The target is L-malyl-CoA/beta-methylmalyl-CoA lyase (citE1) from Haloarcula marismortui.

Target sequence: MTRLCRTFQTAPAAIPNDNSAKFLVSGLTSKGFQAPDWLVPDIEDGTAPSMKDEAVDNIIEHIPDHADDFAGDILPRVEWAYDDANARERGIEQVTRLAEAVGEELDGFVFPKVGRLDDVRDAAGVIADAERDAGLPEGTLEMAIILETAPGRSDLREICQYATDSRLSGLVFGPVDYTAELGGRTLDGERPRWDGLLEALSNETSAADIVAIGGPFDQLFHERAGVTYYNAEGYADQVAYEATIGIDGSWSLHPKQTEQANRIHMPTVEEMERDLHKIESFNEAKREGTGAVVVDGQMVDEATYKNFANTVKTVRAIDETHPAQTEAYYDDDLLARARDVELIFG

Starting nanobody, numbered sequentially along the chain: QVQLVESGGGMVQPGGSLRLSCAASGFTFSSYEMSWVRRAPGKGPEWVSTISSSGGSTSYADSVKGRFTISRDNAKNTLYLQMNSLKPEDTALYYCARGFETYYRGTLRYGMDVWGQGTQVTVSS

Structure prediction before any mutation:
Amino acid sequence: MTRLCRTFQTAPAAIPNDNSAKFLVSGLTSKGFQAPDWLVPDIEDGTAPSMKDEAVDNIIEHIPDHADDFAGDILPRVEWAYDDANARERGIEQVTRLAEAVGEELDGFVFPKVGRLDDVRDAAGVIADAERDAGLPEGTLEMAIILETAPGRSDLREICQYATDSRLSGLVFGPVDYTAELGGRTLDGERPRWDGLLEALSNETSAADIVAIGGPFDQLFHERAGVTYYNAEGYADQVAYEATIGIDGSWSLHPKQTEQANRIHMPTVEEMERDLHKIESFNEAKREGTGAVVVDGQMVDEATYKNFANTVKTVRAIDETHPAQTEAYYDDDLLARARDVELIFG
Amino acid sequence: QVQLVESGGGMVQPGGSLRLSCAASGFTFSSYEMSWVRRAPGKGPEWVSTISSSGGSTSYADSVKGRFTISRDNAKNTLYLQMNSLKPEDTALYYCARGFETYYRGTLRYGMDVWGQGTQVTVSS
């Protein structure tokens, strides 16, 4: 079963504004394709240092009002850093407070700036302790981490192997902090691409059956002749690249980016029609006693069938969480076929 | 769905007047700054005017100051542009646009994220 995370939307949990929870509430109430699979109320880099306590208070105040109507998962990003004991102490307090106050409404936590595997284990232990103290069943709260340190990159494989029997369900790339830690620079407008890291991330998370999420796209605007406007094509290009190399989801800084990423990560109508046809043809042949069949010039056997089944499983996961999105994206007949087809091998 | 629908364009002689309207739906109109942008044939977009969410603050491009007036009616979810003393160089497709705010790494950033289809204004003798 594919873990659904087309979009990882961070929303500052407090901003310097009379309505300090403005972006948090916007994220909790987004509809249609603007609704993220993972909403990340952001206490860490999204909230000013002087407002961290207010950010926690806003999450506690607003999550209960909206959680029943929010279809996706809610995973606050707390403070943490492998090399900063004060950040870790604040993160422990934040996890503890949030689990106690709203742990039944949350799905997990996101830990930034993790180090080697032992630091990841320590972060998971913080969640485990908070569950116990809040009276929550063990394993109620998931963990995602941001891969943005040199030690974390060094232990990528070990961290993903740890995930196979732990609460760790996703790894997120943080290019800004990663570049800074390595001493990387932006020269003449050229940003590091980190394509090799993204490929390694996709590979190791796939081996562990957990999600990989790309880094944020912060080139939000174009400016031309005094007009500042949204850079839709730049974000679309990054999300499309991430999808082509097997990254499962994209980081979003706003519901507008979430809408783009949700749509781009949908299996296309063409992919759905193609893969359903092969599944349906194979199922019919199997009922007639044939173990492999040629469909449109391609041999379909158990191994290739599983590739086609993944498309249907992805659509079913989206449909279960966001039926309004699948009903808007696919015509009625195609969606009914995806819902109903028997997956003999999976 | 967020929609902006412009109307009120047309053909007018130099020195004439037009009033453009933009009907907004699918979002809380009174919470957003709104703008008018125009695009002359073969040219890129040119900002014309912006009005604050309450309507209390307005700004204009130098090329239209004193001739154009932006306004809004938050009860009717409608943005307006009154254009007076029109000149041939005001000929363009006029778009209504919604403000777009983000907060990232301690900085509020602003731009425009939603545009209407535009309404054509043609000023010629």
């Amino acid at each position: 079963m594919t873990r659904l995370c087309r979009t990882f939307q961070t929303a500052p949990a407090a901003i310097p504004n009379d309505n300090s929870a403005k972006f948090l509430v916007s994220g909790l109430t987004s509809k249609g394709f603007q609704a993220p699979d993972w909403l990340v109320p952001d206490i860490e880099d999204g909230t000013a240092p002087s407002m961290k306590d207010e950010a926690v208070d806003n999450i506690i105040e607003h999550i209960p009002d909206h959680a029943d109507d929010f279809a996706g998962d809610i995973l606050p990003r707390v403070e943490w850093a492998y090399d900063d004991a004060n950040a870790r102490e604040r993160g422990i307090e934040q996890v503890t407070r949030l689990a106690e106050a709203v742990g039944e409404e949350l799905d997990g936590f996101v830990f930034p700036k993790v180090g080697r595997l032992d630091d990841v284990r320590d972060a998971a232990g913080v969640i485990a302790d908070a569950e116990r103290d809040a009276g929550l069943p063990e394993g109620t709260l998931e963990m995602a981490i941001i891969l943005e340190t040199a030690p974390g990159r060094s232990d990528l494989r070990e961290i993903c192997q740890y995930a196979t029997d732990s609460r760790l369900s996703g790894l997120v790339f943080g290019p800004v902090d990663y570049t800074a830690e390595l001493g990387g620079r932006t020269l003449d407008g050229e940003r590091p691409r980190w394509d090799g890291l993204l490929e390694a991330l996709s590979n190791e998370t796939s081996a562990a059956d957990i999600v990989a999420i790309g880094g944020p796209f912060d080139q939000l605007f174009h400016e031309r002749a005094g007009v500042t406007y949204y850079n839709a094509e730049g974000y679309a290009d990054q999300v499309a690249y991430e999808a082509t190399i097997g990254i499962d989801g994209s980081w979003s800084l706003h519901p507008k980016q979430t809408e783009q990423a949700n749509r781009i990560h949908m299996p296309t109508v063409e992919e759905m029609e193609r893969d359903l046809h092969k599944i349906e043809s194979f199922n019919e042949a199997k009922r007639e006693g044939t173990g492999a069949v040629v469909v449109d010039g391609q041999m379909v056997d158990e191994a290739t069938y599983k590739n086609f089944a993944n498309t249907v499983k992805t659509v079913r996961a989206i449909d279960e969480t966001h039926p309004a999105q699948t009903e808007a994206y696919y015509d009625d007949d195609l969606l009914a076929r995806a819902r109903d087809v028997e997956l003999i091998f999976g | 769905q967020v929609q902006l629908v412009e109307s009120g364009g047309g053909m007018v002689q130099p020195g004439g007047s037009l009033r453009l309207s933009c009907a907004a739906s699918g979002f809380t109109f009174s919470s957003y700054e709104m703008s008018w942008v125009r695009r002359a044939p073969g040219k890129g977009p040119e900002w014309v005017s912006t009005i604050s969410s309450s309507g209390g603050s307005t700004s204009y491009a130098d090329s239209v100051k004193g001739r154009f007036t932006i306004s809004r009616d938050n009860a009717k979810n409608t943005l307006y542009l009154q254009m007076n003393s029109l000149k041939p160089e005001d000929t363009a497709l006029y778009y209504c646009a919604r403000g777009f705010e983000t907060y990232y790494r301690g900085t509020l950033r602003y731009g425009m994220d939603v545009w209407g289809q535009g309404t054509q204004v043609t000023v010629s003798s």

All structures and binding outcomes described here were computed predictions, and none was measured.

The first mutant, E101K/R105G/G106S, had a likely negative predicted binding outlook relative to the starting design. In the binder's CDR3, E101 had formed a salt bridge with target K22, and R105 had paired with target D45 and D177. These charge pairs disappeared, along with the hydrogen bond from the backbone of residue 101 to target H254. S106 gained a backbone hydrogen bond with target D45 and contact with A48, apparently too little to compensate.

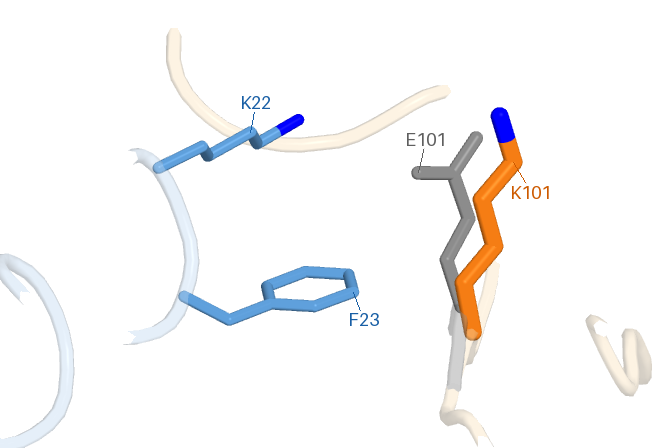
E101K beside target K22 and F23, with the old side chain gray, the new one orange and target residues blue. Dashes in these pictures mark polar contacts in a single prediction; the discussion ignores those that don't recur across predictions.

With E101K/Y104W/R105S, the modelled complex seemed more loosely bound. K101 put a positive charge near target K22, and S105 gave up the salt bridges to target D45 and D177. W104 kept the tyrosine's contacts with target D218 and L253 and added P216, but poorer charge matching may have outweighed any packing gain.

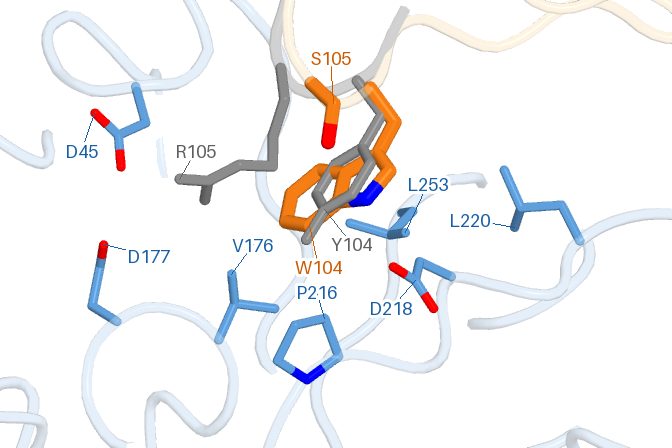
Y104W and R105S among target D45, D177, P216, D218 and L253.

Between the starting design and E101K/Y103W/R105S, neither was predicted to be the better binder. The salt bridges were lost again, while W103 occupied the tyrosine's hydrophobic patch of target P12, I15, P16 and F23. The larger ring may have offset the losses, although it reached no new residues.

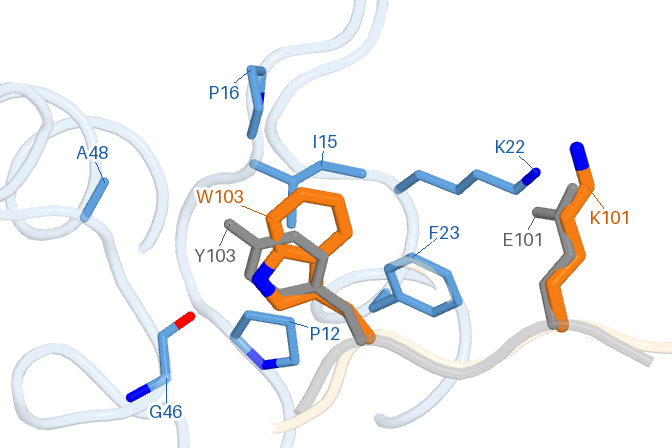
Y103W and E101K with target P12, I15, P16, K22 and F23.

Predicted binding after E101T/T102I/R109Y was stronger, making this the best design so far. T101 lost the salt bridge to target K22 but kept its backbone hydrogen bond to H254. I102 added target L253 to its contacts with L220 and H254, and Y109 lay against target L220 as well as F221. Fuller coverage of this largely nonpolar surface is a plausible explanation, though no mutation was tested alone.

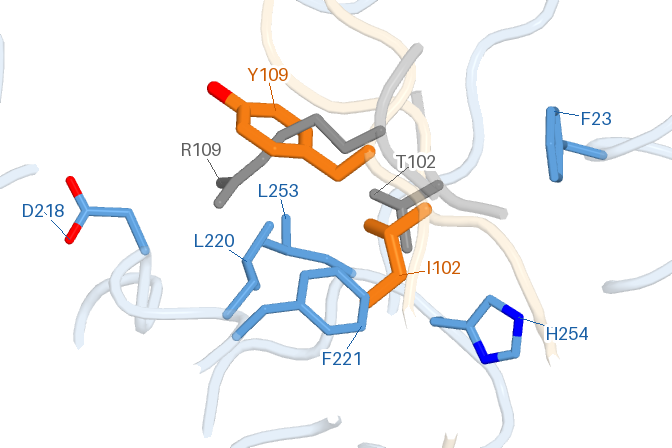
T102I and R109Y near target L220, F221, L253 and H254.

R105K/Y109R, compared with the best design so far, was predicted to enhance affinity slightly and was carried forward. K105 lost the arginine's salt bridges to target D45 and D177, and the restored R109 met target F221 without L220. These contacts did not explain the gain, but neither the salt bridges nor the tyrosine appeared essential.

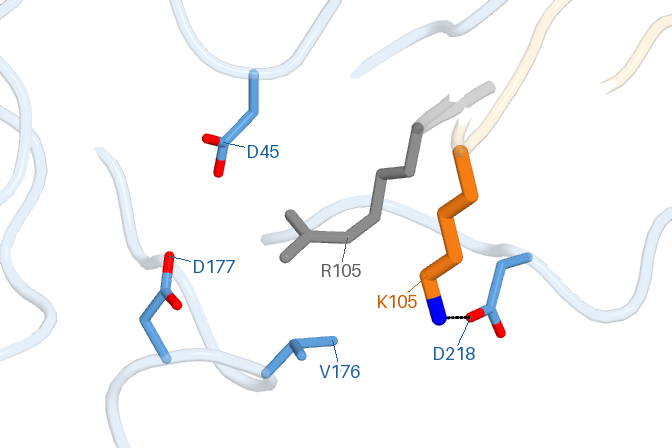
R105K with target D45, V176, D177 and D218.

For T101E/I102Y/K105S, the model indicated greatly impaired binding. E101 recovered its salt bridge with target K22, and S105, like the lysine, had no lasting partner. Y102 met the same target residues as isoleucine: L220, F221 and H254. No lost contact accounted for the drop, but an aromatic ring may have been too bulky at binder position 102.

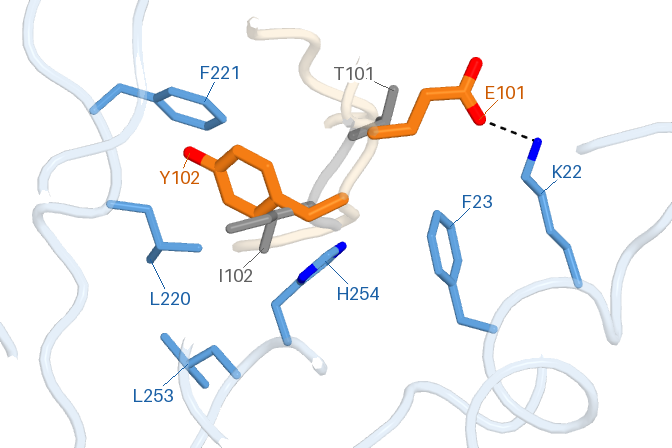
I102Y and T101E beside target K22, L220, F221 and H254.

The computed binding outlook for T101K/I102T/K105H was strongly negative. T102 gained a hydrogen bond to the backbone of target L253 but lost contact with L220. K101 kept the backbone bond to target H254, and H105 only grazed target D45. Reduced hydrophobic packing and a lysine in the vicinity of target K22 could both have contributed.

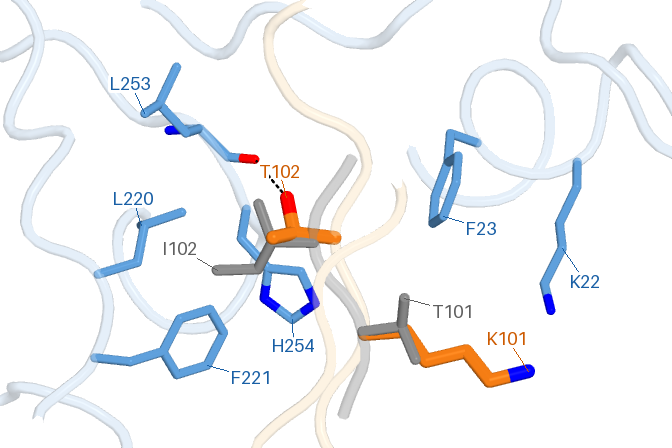
I102T and T101K with target K22, L220, F221, L253 and H254.

With T50Y/K105R, the predicted complex seemed slightly more tightly bound, and both mutations were kept. R105 rested against target V176, where lysine had made no stable contact, although its earlier salt bridges did not reappear in this model. Binder position 50, in CDR2, had no persistent contact before or after. The arginine was thus the more visible change, but an indirect effect of Y50 remained possible.

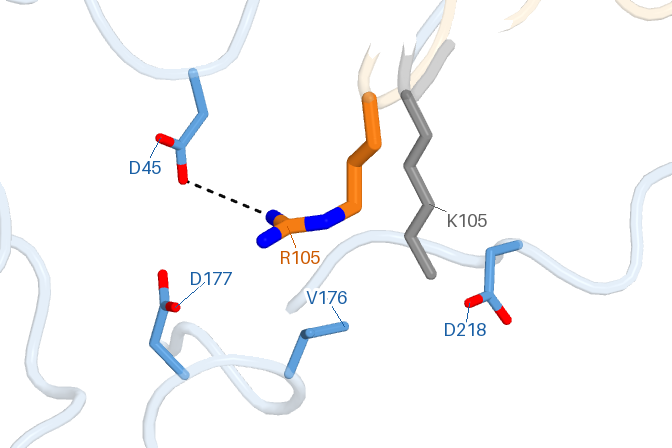
K105R near target D45, V176, D177 and D218.

Of the best design so far and I102W/R105I/R109K/M112L, the former was by far the better predicted binder. The nanobody shifted on the target. W102 lost target L253 and H254, K109 traded packing against target L220 and F221 for a salt bridge with D218, and L112 lost the backbone pairing with target Y230. New hydrogen bonds from binder I105 and S31 did not rescue the mutant. Bulk at 102 was again a suspect, though the shift made the cause hard to assign.

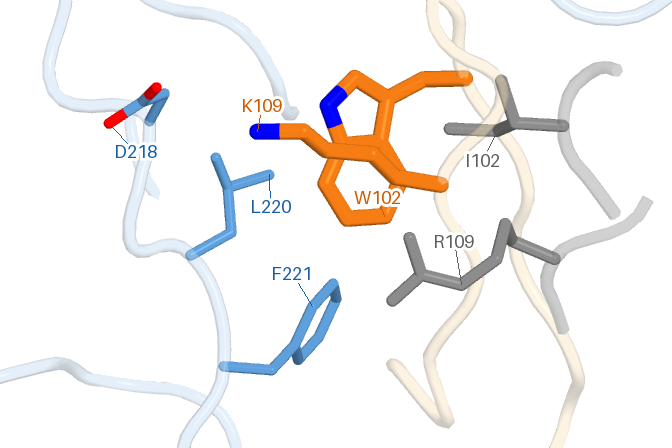
I102W and R109K with target D218, L220 and F221, the old binder overlaid on the new pose.

Binding after Y32L/Y103V/R109I/Y110W was predicted to be weaker. V103 still reached target P12 and F23 but no longer I15 or P16, suggesting that this patch needs a large side chain. In CDR1, L32 lost the tyrosine's hydrogen bond to target Q34. I109 gave up target L220, and W110 stayed as peripheral as the tyrosine had been. Any of the losses could have mattered.

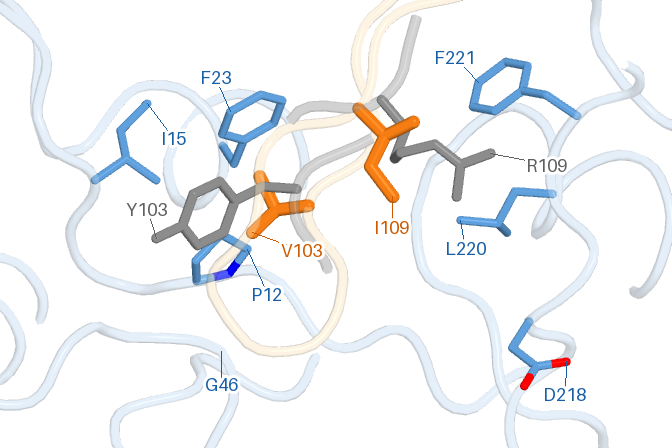
Y103V and R109I among target P12, I15, F23, L220 and F221.

S53E/I102W/L108Y was predicted to reduce affinity sharply against the best design so far. E53 gave CDR2 a salt bridge with target K22, and Y108 contacted target I15 where leucine had contacted F23. W102 once more lost target L253 and H254. Every mutant with an aromatic residue at 102 had now fared far worse, consistent with limited room there.

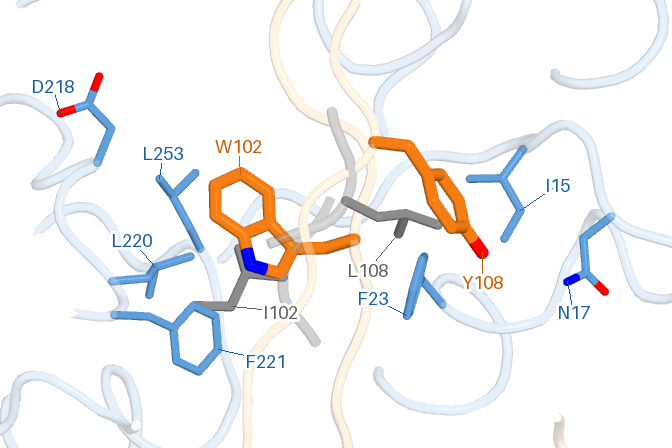
I102W and L108Y with target I15, F23, L220, F221 and L253.

The model indicated essentially unaltered binding for Y50T/I102V/R105S, which was not adopted. V102 kept target L220 and H254 while losing F221 and L253, S105 lost target V176, and binder position 50 still had no regular partner. A smaller branched hydrophobic residue therefore seemed acceptable at 102, and binder Y50 and R105 seemed dispensable in this combination.

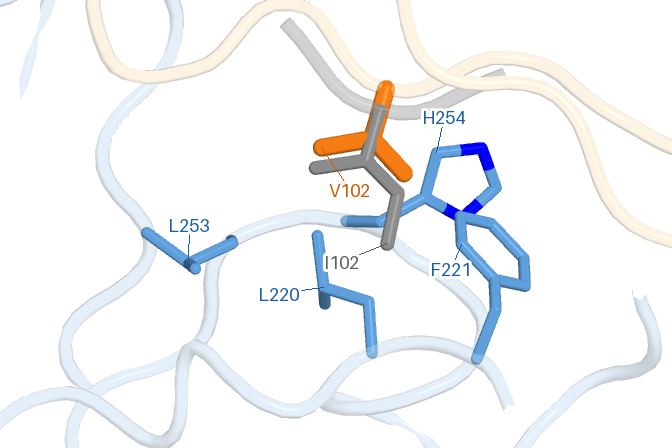
I102V beside target L220, F221, L253 and H254.

S31Q/S53E/I102V/L108Y/M112L had a slightly positive predicted binding outlook and became the best design so far. Q31 and E53, at previously unengaged positions, made a hydrogen bond to target T29 and a salt bridge with target K22, respectively. Y108 left target F23 to lie against I15 and P16, hydrogen bonding to the proline's backbone. V102 held target L220 and H254, and L112 preserved the backbone pairing with target T228 and Y230. Since S53E/L108Y had also accompanied I102W, this result strengthened the case against that tryptophan.

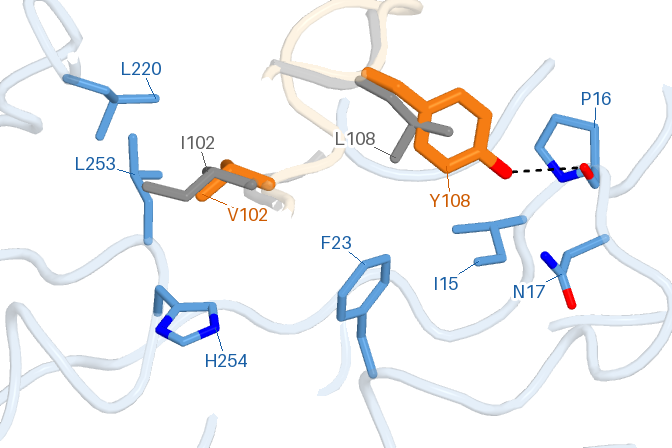
I102V and L108Y with target I15, P16, F23, L220 and H254.

With the framework mutations V5Q/P45R, the modelled complex seemed about as tightly bound, and neither was kept. Binder position 5 did not engage the target in either form. R45 brushed target A225 and V227, as proline had, and also skimmed Y229. Added contacts elsewhere, including binder W115 against target V227, brought no clear benefit.

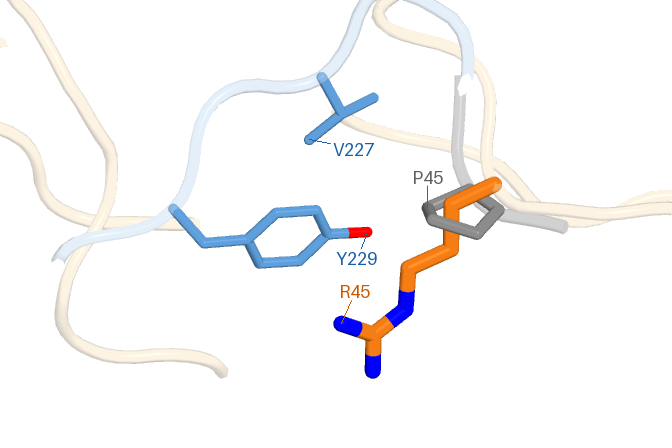
P45R beside target V227 and Y229.

Between the best design so far and P45R alone, the prediction favored neither, so proline stayed. The arginine made the same glancing contacts with target A225, V227 and Y229, probably too light to matter. The matching outcome suggested that V5Q had also been neutral.

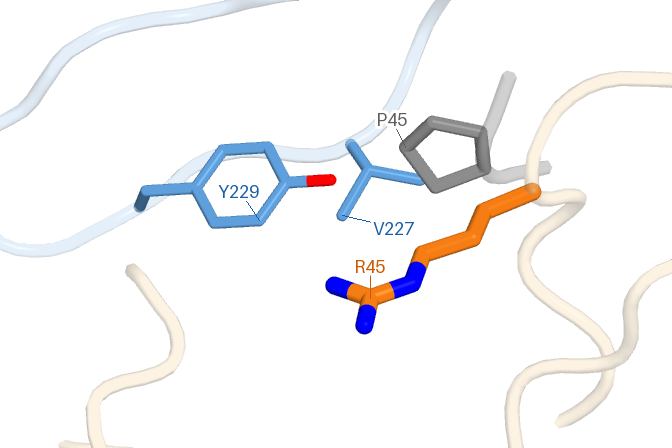
P45R as a single mutation, with target V227 and Y229.

Computed binding after Q31R/P45R/Q82L was about the same, and the mutant was set aside. Where Q31 had bonded only to target T29, R31 also formed hydrogen bonds with S26 and S30. R45 remained marginal, and framework position 82 had no target partner. Binder D113 lost its packing against target K256, but whether that cancelled the richer hydrogen bonding was unclear.

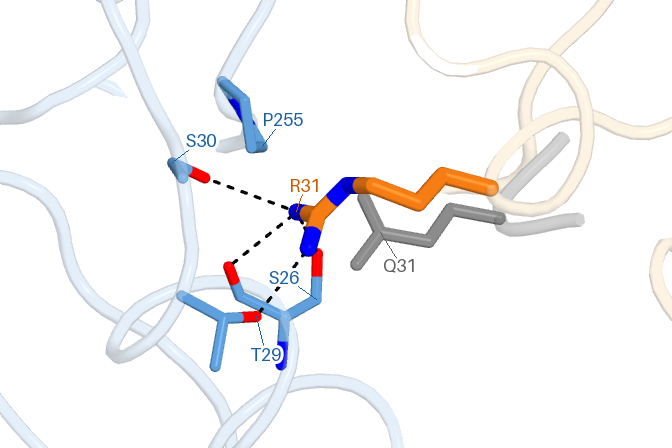
Q31R near target S26, T29, S30 and P255.

E53D/Y108M was predicted to preserve the affinity of the best design so far and was not carried forward. The shorter D53 still paired with target K22, suggesting that either acid could serve. M108 kept target I15 but lost the packing and hydrogen bond with P16. Elsewhere, gains at target V227 and Y229 may have balanced this and the losses at Q34 and Y230.

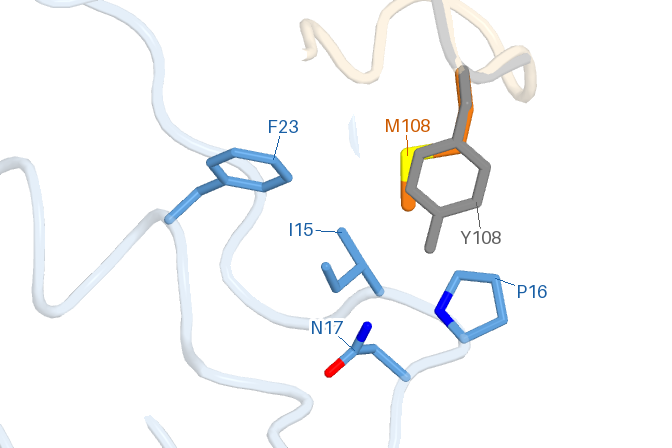
Y108M with target I15, P16, N17 and F23.

For Q31R/Y32W, the model indicated improved binding, and both CDR1 mutations were kept. R31 again hydrogen bonded to target S26, T29 and S30. W32 exchanged the tyrosine's hydrogen bond to target Q34 for packing against H254 and K256, whose ring and long aliphatic chain can both suit an indole. Because Q31R had appeared in a neutral mutant, W32 or the pairing of the two was the likelier source of the gain. Binder R109 also picked up contacts with target D218 and L220.

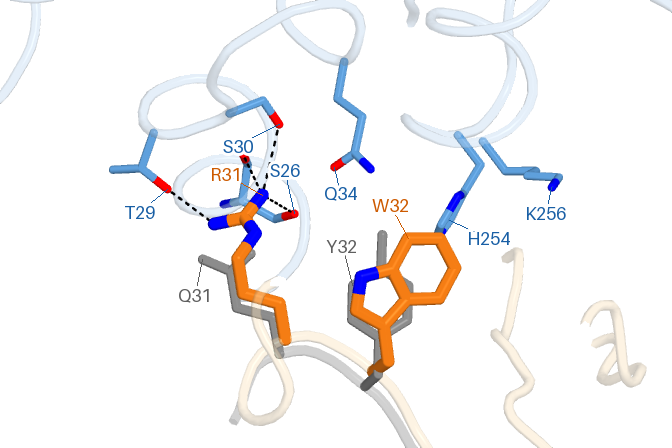
Q31R and Y32W among target S26, T29, S30, Q34, H254 and K256.

The predicted binding outlook for Q82L/L112M was likely neutral, and the mutations were not kept. Binder position 82 again had no target partner. M112 made the same backbone hydrogen bonds with target T228 and Y230 as leucine, consistent with a strand pairing that accepts either side chain.

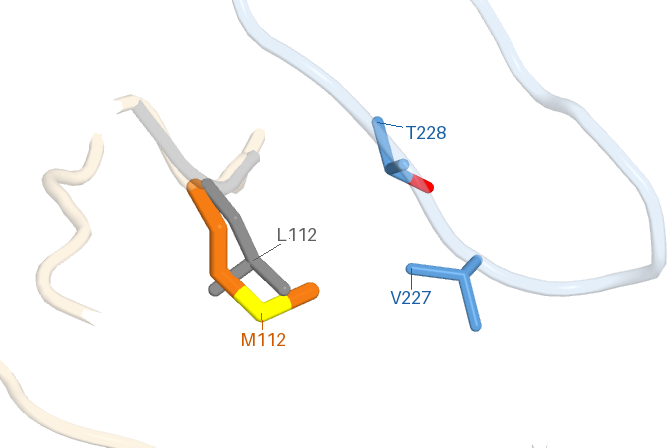
L112M beside target V227 and T228.

The best design overall was the one produced by Q31R/Y32W, which differed from the start by S31R/Y32W/T50Y/S53E/E101T/T102V/L108Y/M112L. Its predicted binding was far better than the starting design's, and its interface was modelled with confidence.

Final sequence: QVQLVESGGGMVQPGGSLRLSCAASGFTFSRWEMSWVRRAPGKGPEWVSYISESGGSTSYADSVKGRFTISRDNAKNTLYLQMNSLKPEDTALYYCARGFTVYYRGTYRYGLDVWGQGTQVTVSS

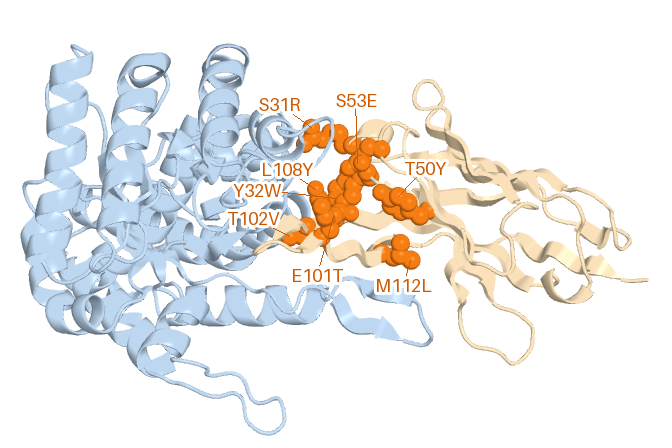
The whole final complex, with the target pale blue, the binder pale orange and side chains that differ from the start as orange spheres.

The predictions favored an interface carried by CDR3, with aromatic residues covering the target's nonpolar patches. Binder position 103 suited tyrosine, or possibly tryptophan, against target P12, I15, P16 and F23, with binder Y108 alongside. Binder Y104 covered target D218 and L253, and binder F100, never varied, met target F221, Y230, H254 and K256. Position 102 suited valine or isoleucine against target L220 and H254. Arginine at 109 lay along target L220 and F221, and leucine or methionine at 112 supported backbone pairing with target T228 and Y230.

Around that core, the favored design placed arginine at 31 by target S26, T29 and S30, tryptophan at 32 against target H254 and K256, and an acid at 53 opposite target K22. Threonine sufficed at 101, and although binder R105 paired with target D45 in the final model, its salt bridges appeared optional. The framework mutations at 5, 45 and 82 offered no predicted gain. With the caution that most mutations were tested in groups, the predictions argued against lysine at binder position 101, a small side chain at 103 and, most consistently, an aromatic ring at 102.